# Reshaping a nanobody against a Roadblock/LC7 protein

The starting design was a 126-residue nanobody modelled against a Roadblock/LC7 domain-containing protein from a Gemmatimonadales bacterium. All structures and binding effects here were computed, and none was tested experimentally.

Target sequence: MSPTNAVLERVTRVPGVRGSLLISGTDGLVVAERLMDGIDGRAIAALAANLIQRLVRATAGAGMRIPTFVHLRGNTGSVLAAPGRNDLVLVALAGVDANLGLARVEMLDAVGRLA

Starting nanobody: QVQLVESGGGSVQAGGSLRLSCAASGNNLDDYIMGWFRQAPGKEREGVAALRWSGGSTYYADSVKGRFTVSLDNAKNTVYLQMNSLKPEDTALYYCAAIPALFAGRALRADAYDYWGQGTQVTVSA

Folding the sequences together gives this model.
Amino acid sequence: MSPTNAVLERVTRVPGVRGSLLISGTDGLVVAERLMDGIDGRAIAALAANLIQRLVRATAGAGMRIPTFVHLRGNTGSVLAAPGRNDLVLVALAGVDANLGLARVEMLDAVGRLA
Amino acid sequence: QVQLVESGGGSVQAGGSLRLSCAASGNNLDDYIMGWFRQAPGKEREGVAALRWSGGSTYYADSVKGRFTVSLDNAKNTVYLQMNSLKPEDTALYYCAAIPALFAGRALRADAYDYWGQGTQVTVSA
Repeated sequence: MSPTNAVLERVTRVPGVRGSLLISGTDGLVVAERLMDGIDGRAIAALAANLIQRLVRATAGAGMRIPTFVHLRGNTGSVLAAPGRNDLVLVALAGVDANLGLARVEMLDAVGRLA
Repeated sequence: QVQLVESGGGSVQAGGSLRLSCAASGNNLDDYIMGWFRQAPGKEREGVAALRWSGGSTYYADSVKGRFTVSLDNAKNTVYLQMNSLKPEDTALYYCAAIPALFAGRALRADAYDYWGQGTQVTVSA
């Protein structure tokens, strides 16, 4: 199993996580994915890349550190993102009852391993 | 939020060397990629070399590989461009620029960069 696939497997095993992706933050391309059936990985990657790019520029313009973890909470679940090295971004899709604390810990550990 | 000041430009004969400096100031400089760009009269601004502040990844245009080296002095917050084996075609106004590190895939694209210095002239005579 490749290191990338091992990382996605570990994140996806967190209770309530419905899938994960590794994407390019600059162009929104999917590098790897582990998603439940019916989830459009390309659409999620495009959304996540666009949001992260805007967030990174806004925080830099304000003199703030680039975000290390982003949590978009919605009524039906959450999108979690952790920017890594070399313009990679780890993305996870979490249901409303997901263990978000564990997901965050696993995602931050995962981006450190892929460095 | 990043301010950049270039220095070290000048005139040199072909085959010679120059070292350009870019003094950077601002918050969280280690979140950035620092790029060197150049613009010759009548031409578009083009990427020359770039360096990721944290981790030290470097990027070079094909036209300068093996001749130019980008480096960082972290203690002085200064990025250098060492230019060896200079050619008349290297004559240009050279700029230092900065972009957040997420955008590493665009490290040599001038239209991607947010912060710019005022430039320093390099003139290489035959």

Numbering runs sequentially along each chain, without an antibody scheme. Two binder loops made most of the contacts. In CDR1, Asn27 and Asn28 met the target loop around Gly63, while Asp30 and Asp31 formed salt bridges with target Arg65. In CDR3, Pro100, Leu102 and Phe103 lay against the target helix bearing Ile52, Gln53, Val56 and Arg57, and binder Asp114 paired with that arginine.

Each round modified the baseline, the best design so far, and its replacements were kept only if the prediction improved.

## Round 1

With alanine in place of Asn27 and serine in place of Arg106, the binder's predicted interaction was weaker than the baseline's. Asn27 had rested on target Gly63, and Arg106 had hydrogen-bonded to the backbone of target Thr26. Shorter side chains may have fallen short of both, but no reliable pose emerged.

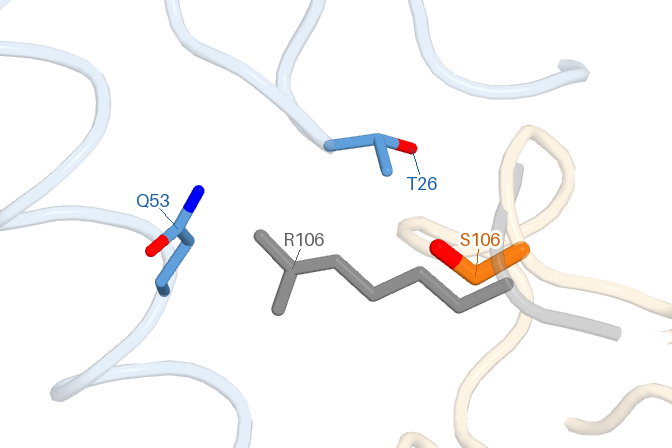
Serine in place of Arg106 near target Thr26 and Gln53, with the old side chain gray, the new one orange and target residues blue. Only one of the repeated predictions is pictured each time, with dashes for its possible hydrogen bonds; the text counts only contacts that most of the models share.

## Round 2

With glutamate in place of Asn28 and lysine in place of Asp31, modelled binding was impaired. Glu28 traded hydrogen bonds to target Gly63 and Arg65 for one to the Ile66 backbone. Both salt bridges to Arg65 disappeared, suggesting that a positive lysine suited this positive neighbour poorly.

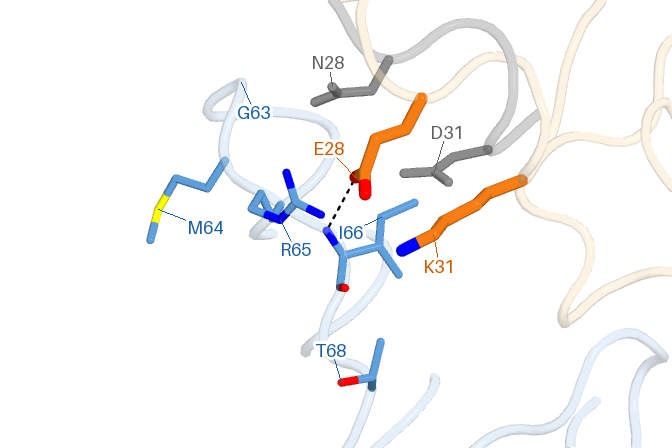
Glutamate in place of Asn28 and lysine in place of Asp31, beside target Gly63 through Ile66.

## Round 3

Together, threonine in place of Asn28 and glycines in place of Ile99, Leu102 and Ala104 appeared to strongly disfavor predicted binding. The variant could not be placed reliably. Leu102 had touched target Ile52, Gln53, Val56 and Asp87, and the glycines probably both removed that packing and loosened CDR3.

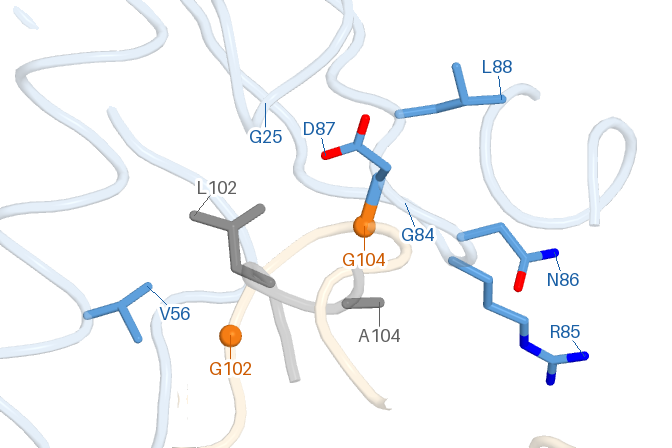
Glycines in place of Leu102 and Ala104, near target Gly25, Val56 and Asp87.

## Round 4

Given tyrosine in place of Asn28 and valine in place of Ile33, the nanobody was predicted to associate more readily, and both replacements entered the baseline. Tyr28 gave up asparagine's hydrogen bonds and lay across target Gly63, Met64 and Arg65. That broader packing plausibly helped, although Val33, with no lasting target contact, could have contributed indirectly.

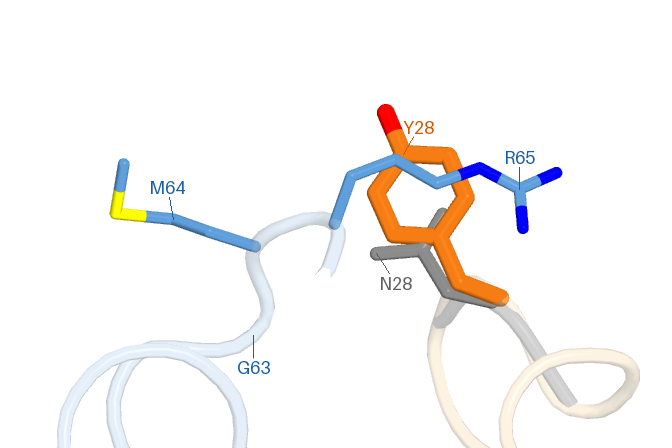
Tyrosine in place of Asn28, beside target Gly63, Met64 and Arg65.

## Round 5

With asparagine in place of Tyr28 and glycine in place of Ala104, computed affinity came out far behind the baseline's. Asn28 hydrogen-bonded to target Gly63, Met64 and Arg65 but packed only against the last. Those bonds may have been a poor exchange for the ring, or glycine may have made CDR3 too flexible.

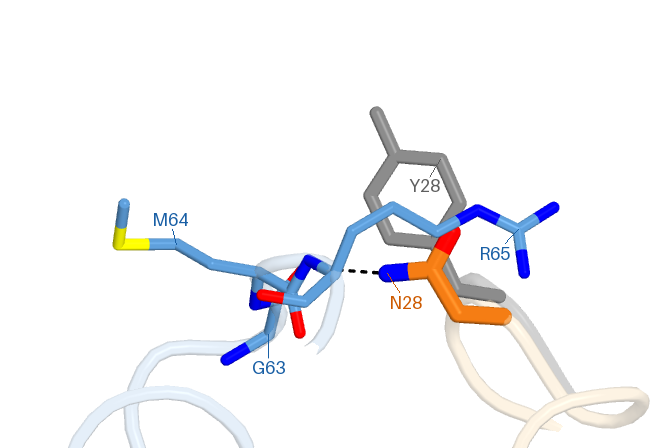
Asparagine in place of Tyr28, beside target Gly63, Met64 and Arg65.

## Round 6

Phenylalanine in place of Tyr28 and glycine in place of Tyr115 yielded a binder expected to grip less firmly. Phe28 kept target Met64 and Arg65 but lost Gly63. Tyr115 had only grazed the target, yet neighbouring Asp114 lost its salt bridge to target Arg57, perhaps because glycine unsettled the backbone.

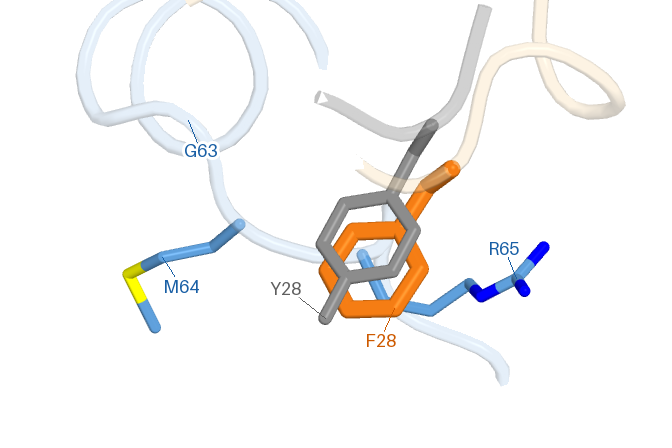
Phenylalanine in place of Tyr28, beside target Gly63, Met64 and Arg65.

## Round 7

Carrying leucines in place of Tyr32 and Asp114, the binder formed a far weaker predicted interaction, with no dependable pose. Tyr32 had brushed target Ala60, while Asp114 had paired with target Arg57. Uncharged leucine cannot form that salt bridge, though either replacement could have been costly.

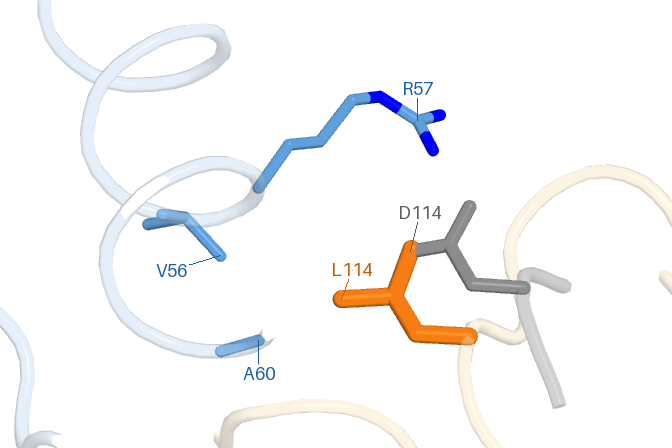
Leucine in place of Asp114, near target Val56, Arg57 and Ala60.

## Round 8

With histidines in place of Asn27, Leu102 and Arg106, and glutamine in place of Pro100, computed binding was severely impaired. Pro100 and Leu102 had both covered target Val56, a nonpolar surface that polar side chains probably suited poorly. Hydrogen bonds from Asn27 and Arg106 were also at stake, but the new arrangement was uncertain.

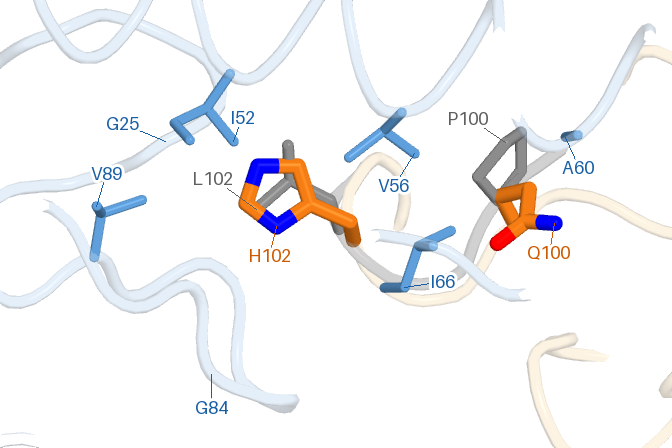
Histidine in place of Leu102 and glutamine in place of Pro100, near target Ile52 and Val56.

## Round 9

As a pair, tryptophan in place of Asp31 and arginine in place of Ala104 appeared to weigh heavily against modelled binding. Asp31 had held target Arg65 by charge and the Ile66 backbone by a hydrogen bond. Bulky, neutral tryptophan was an unlikely substitute, though no trustworthy pose showed what either newcomer did.

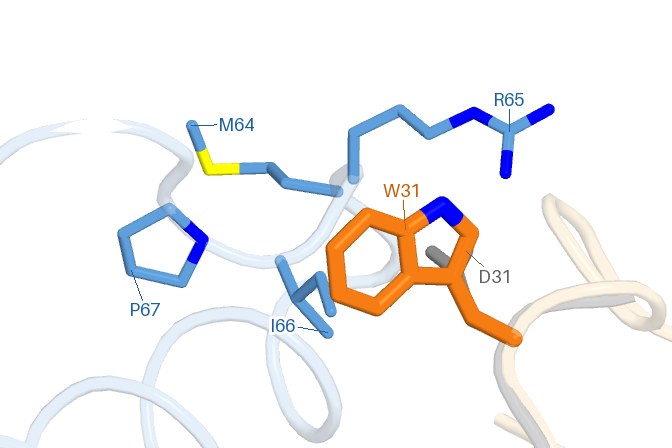
Tryptophan in place of Asp31, overlaid on the baseline pose near target Arg65 and Ile66.

## Round 10

The variant with phenylalanine in place of Leu102 and asparagine in place of Tyr115 was predicted to associate more readily and became the baseline. Phe102 kept leucine's partners and added target Gly25, Thr26 and Val89, while Asn115 made no stable contact. The larger ring probably filled this partly hydrophobic site better, although it was not tested alone.

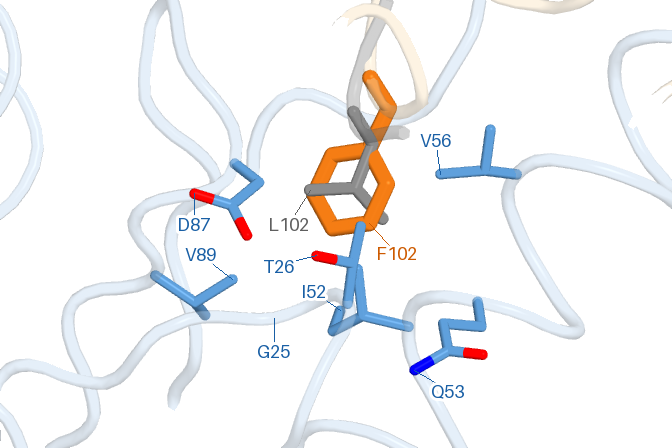
Phenylalanine in place of Leu102, among target Gly25, Thr26, Ile52, Val56 and Val89.

## Round 11

With leucine in place of Tyr32 and valine in place of Phe102, predicted affinity fell far behind. Tyr32 had by now settled against target Ala60, and valine was probably too short to span Phe102's site. No convincing pose was available to confirm this.

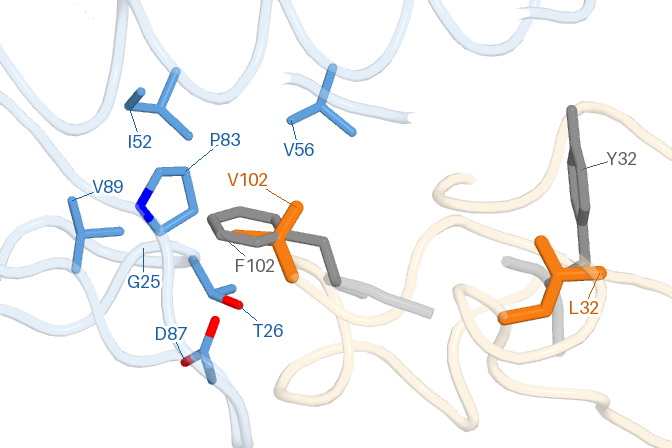
Valine in place of Phe102 and leucine in place of Tyr32, with target Ile52, Val56 and Val89.

## Round 12

Serine in place of Asp30, isoleucine in place of Met34, leucine in place of Ile99 and threonine in place of Ala104 yielded a binder expected to grip more firmly. All four were carried forward.

Position 30 lost its salt bridge to target Arg65, Leu99 only skimmed target Arg57, and the other two made no persistent contact. The contacts did not explain the gain.

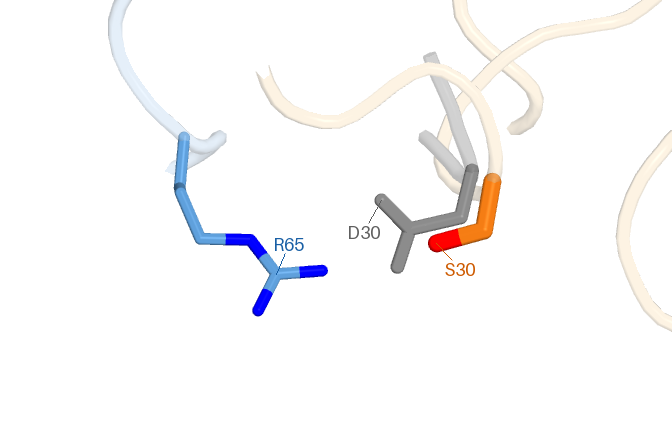
Serine in place of Asp30, beside target Arg65.

## Round 13

With tryptophan in place of Tyr32 and leucine in place of Phe102, the modelled interaction was far weaker than the baseline's. Trp32 still met target Ala60, but Leu102 retained only target Asp87. Lost hydrophobic packing against target Ile52, Val56 and Val89 was a likely cause.

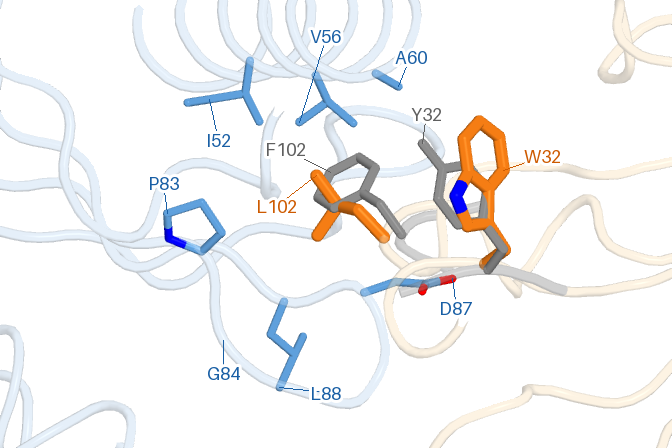
Leucine in place of Phe102 and tryptophan in place of Tyr32, with target Val56, Ala60 and Asp87.

## Round 14

With aspartate in place of Tyr28 and glutamine in place of Phe103, predicted binding was greatly impaired, and the pose was unresolved. Tyr28 had lain against target Met64 and Arg65, and Phe103 against target Thr26, Gln53, Val56 and Arg57. Smaller polar groups presumably could not replace those broad aromatic faces.

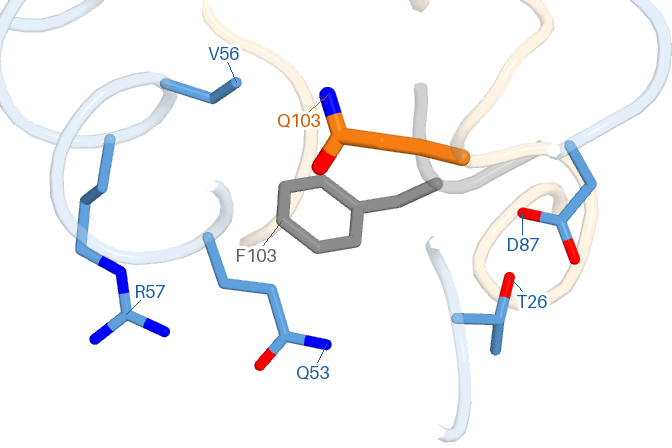
Glutamine in place of Phe103, near target Thr26, Gln53, Val56 and Arg57.

## Round 15

Taken together, leucine in place of Tyr32 and tyrosine in place of Phe102 appeared to strongly disfavor computed binding. Leu32 lost hold of target Ala60. Tyr102 kept the hydrophobic contacts but lost target Thr26 and Asp87. The added hydroxyl may have fitted poorly, or the missing ring at 32 may have mattered more.

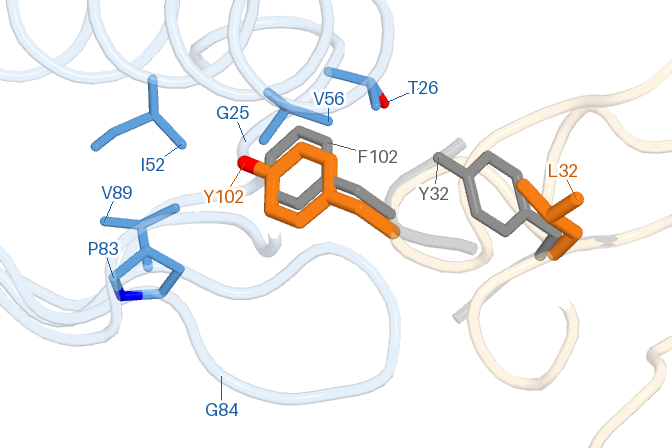
Tyrosine in place of Phe102 and leucine in place of Tyr32, with target Thr26, Ile52 and Val89.

## Round 16

With tryptophan in place of Asp31 and glutamine in place of Phe103, the nanobody was predicted to associate far less readily. It found no reliable pose, plausibly because it lacked both the remaining acidic partner of target Arg65 and a ring that had covered the target helix.

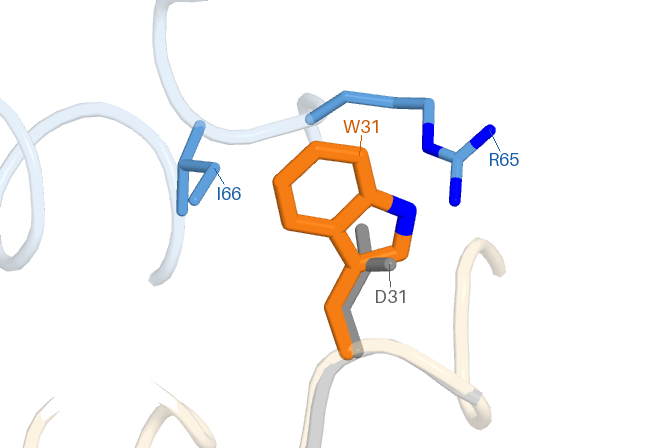
Tryptophan in place of Asp31, overlaid on the baseline pose beside target Arg65 and Ile66.

## Round 17

With phenylalanines in place of Tyr28 and Tyr32, leucine in place of Phe102 and tryptophan in place of Phe103, expected affinity came out far behind. The three exchanged rings kept their partners. Leu102, however, touched only target Asp87, gaining a backbone hydrogen bond there, while binder Arg106 lost its bond to target Thr26. Reduced packing at 102 again offered a plausible explanation.

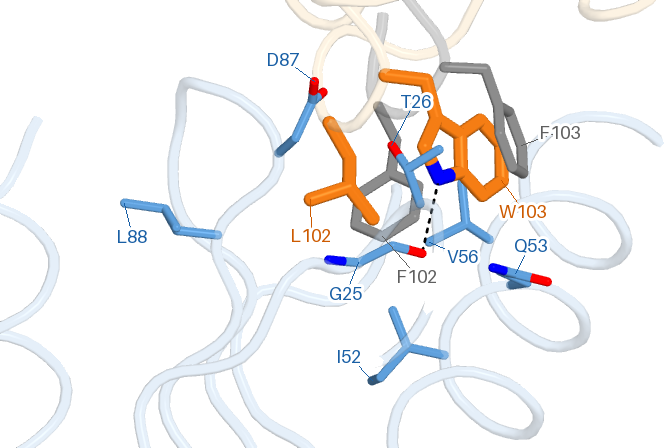
Leucine in place of Phe102 and tryptophan in place of Phe103, near target Thr26, Val56 and Asp87.

## Round 18

Glutamates in place of Tyr28 and Phe102, asparagine in place of Asp31 and tyrosine in place of Phe103 yielded a far looser predicted grip. The pose was uncertain, but likely penalties included a charge facing target Ile52, Val56 and Val89, and the loss of Asp31's salt bridge to target Arg65.

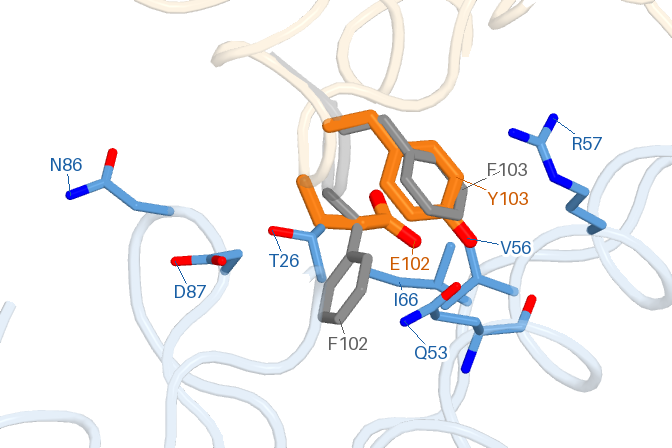
Glutamate in place of Phe102 and tyrosine in place of Phe103, overlaid on the baseline pose near target Thr26, Val56 and Arg57.

## The final design and what this target wants

The best design came from round 12 and was predicted to bind far better than the start. It carried Tyr28, Ser30, Val33, Ile34, Leu99, Phe102, Thr104 and Asn115.

Final nanobody: QVQLVESGGGSVQAGGSLRLSCAASGNYLSDYVIGWFRQAPGKEREGVAALRWSGGSTYYADSVKGRFTVSLDNAKNTVYLQMNSLKPEDTALYYCAALPAFFTGRALRADAYDNWGQGTQVTVSA

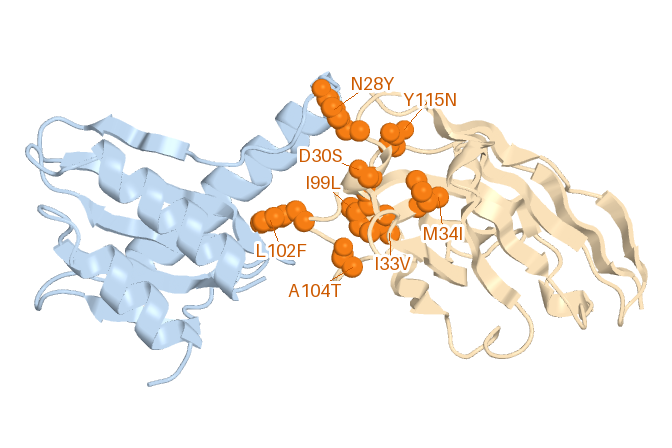
The whole final complex, with the target pale blue, the binder pale orange and side chains that differ from the start as orange spheres.

Because replacements always came in groups, preferences at single positions remain inferences. The predictions favored aromatic packing: phenylalanine at binder position 102 against target Ile52, Val56 and Val89, another at 103 across target Thr26 and the helix, and tyrosines at 28 and 32 against target Met64–Arg65 and Ala60, respectively. Binder Pro100 added nonpolar cover for target Val56.

Around that core, they favored an aspartate for each contacted arginine, with binder Asp31 facing target Arg65 and binder Asp114 facing target Arg57. The extra acid at 30 appeared dispensable. The best model also kept hydrogen bonds from binder Arg106 to the target Thr26 backbone and from the binder Ala112 backbone to target Arg57.

The predictions argued against smaller or more polar residues at 102, stripping the rings from 28, 32 or 103, removing the negative charge at 31 or 114, and adding glycines to CDR3.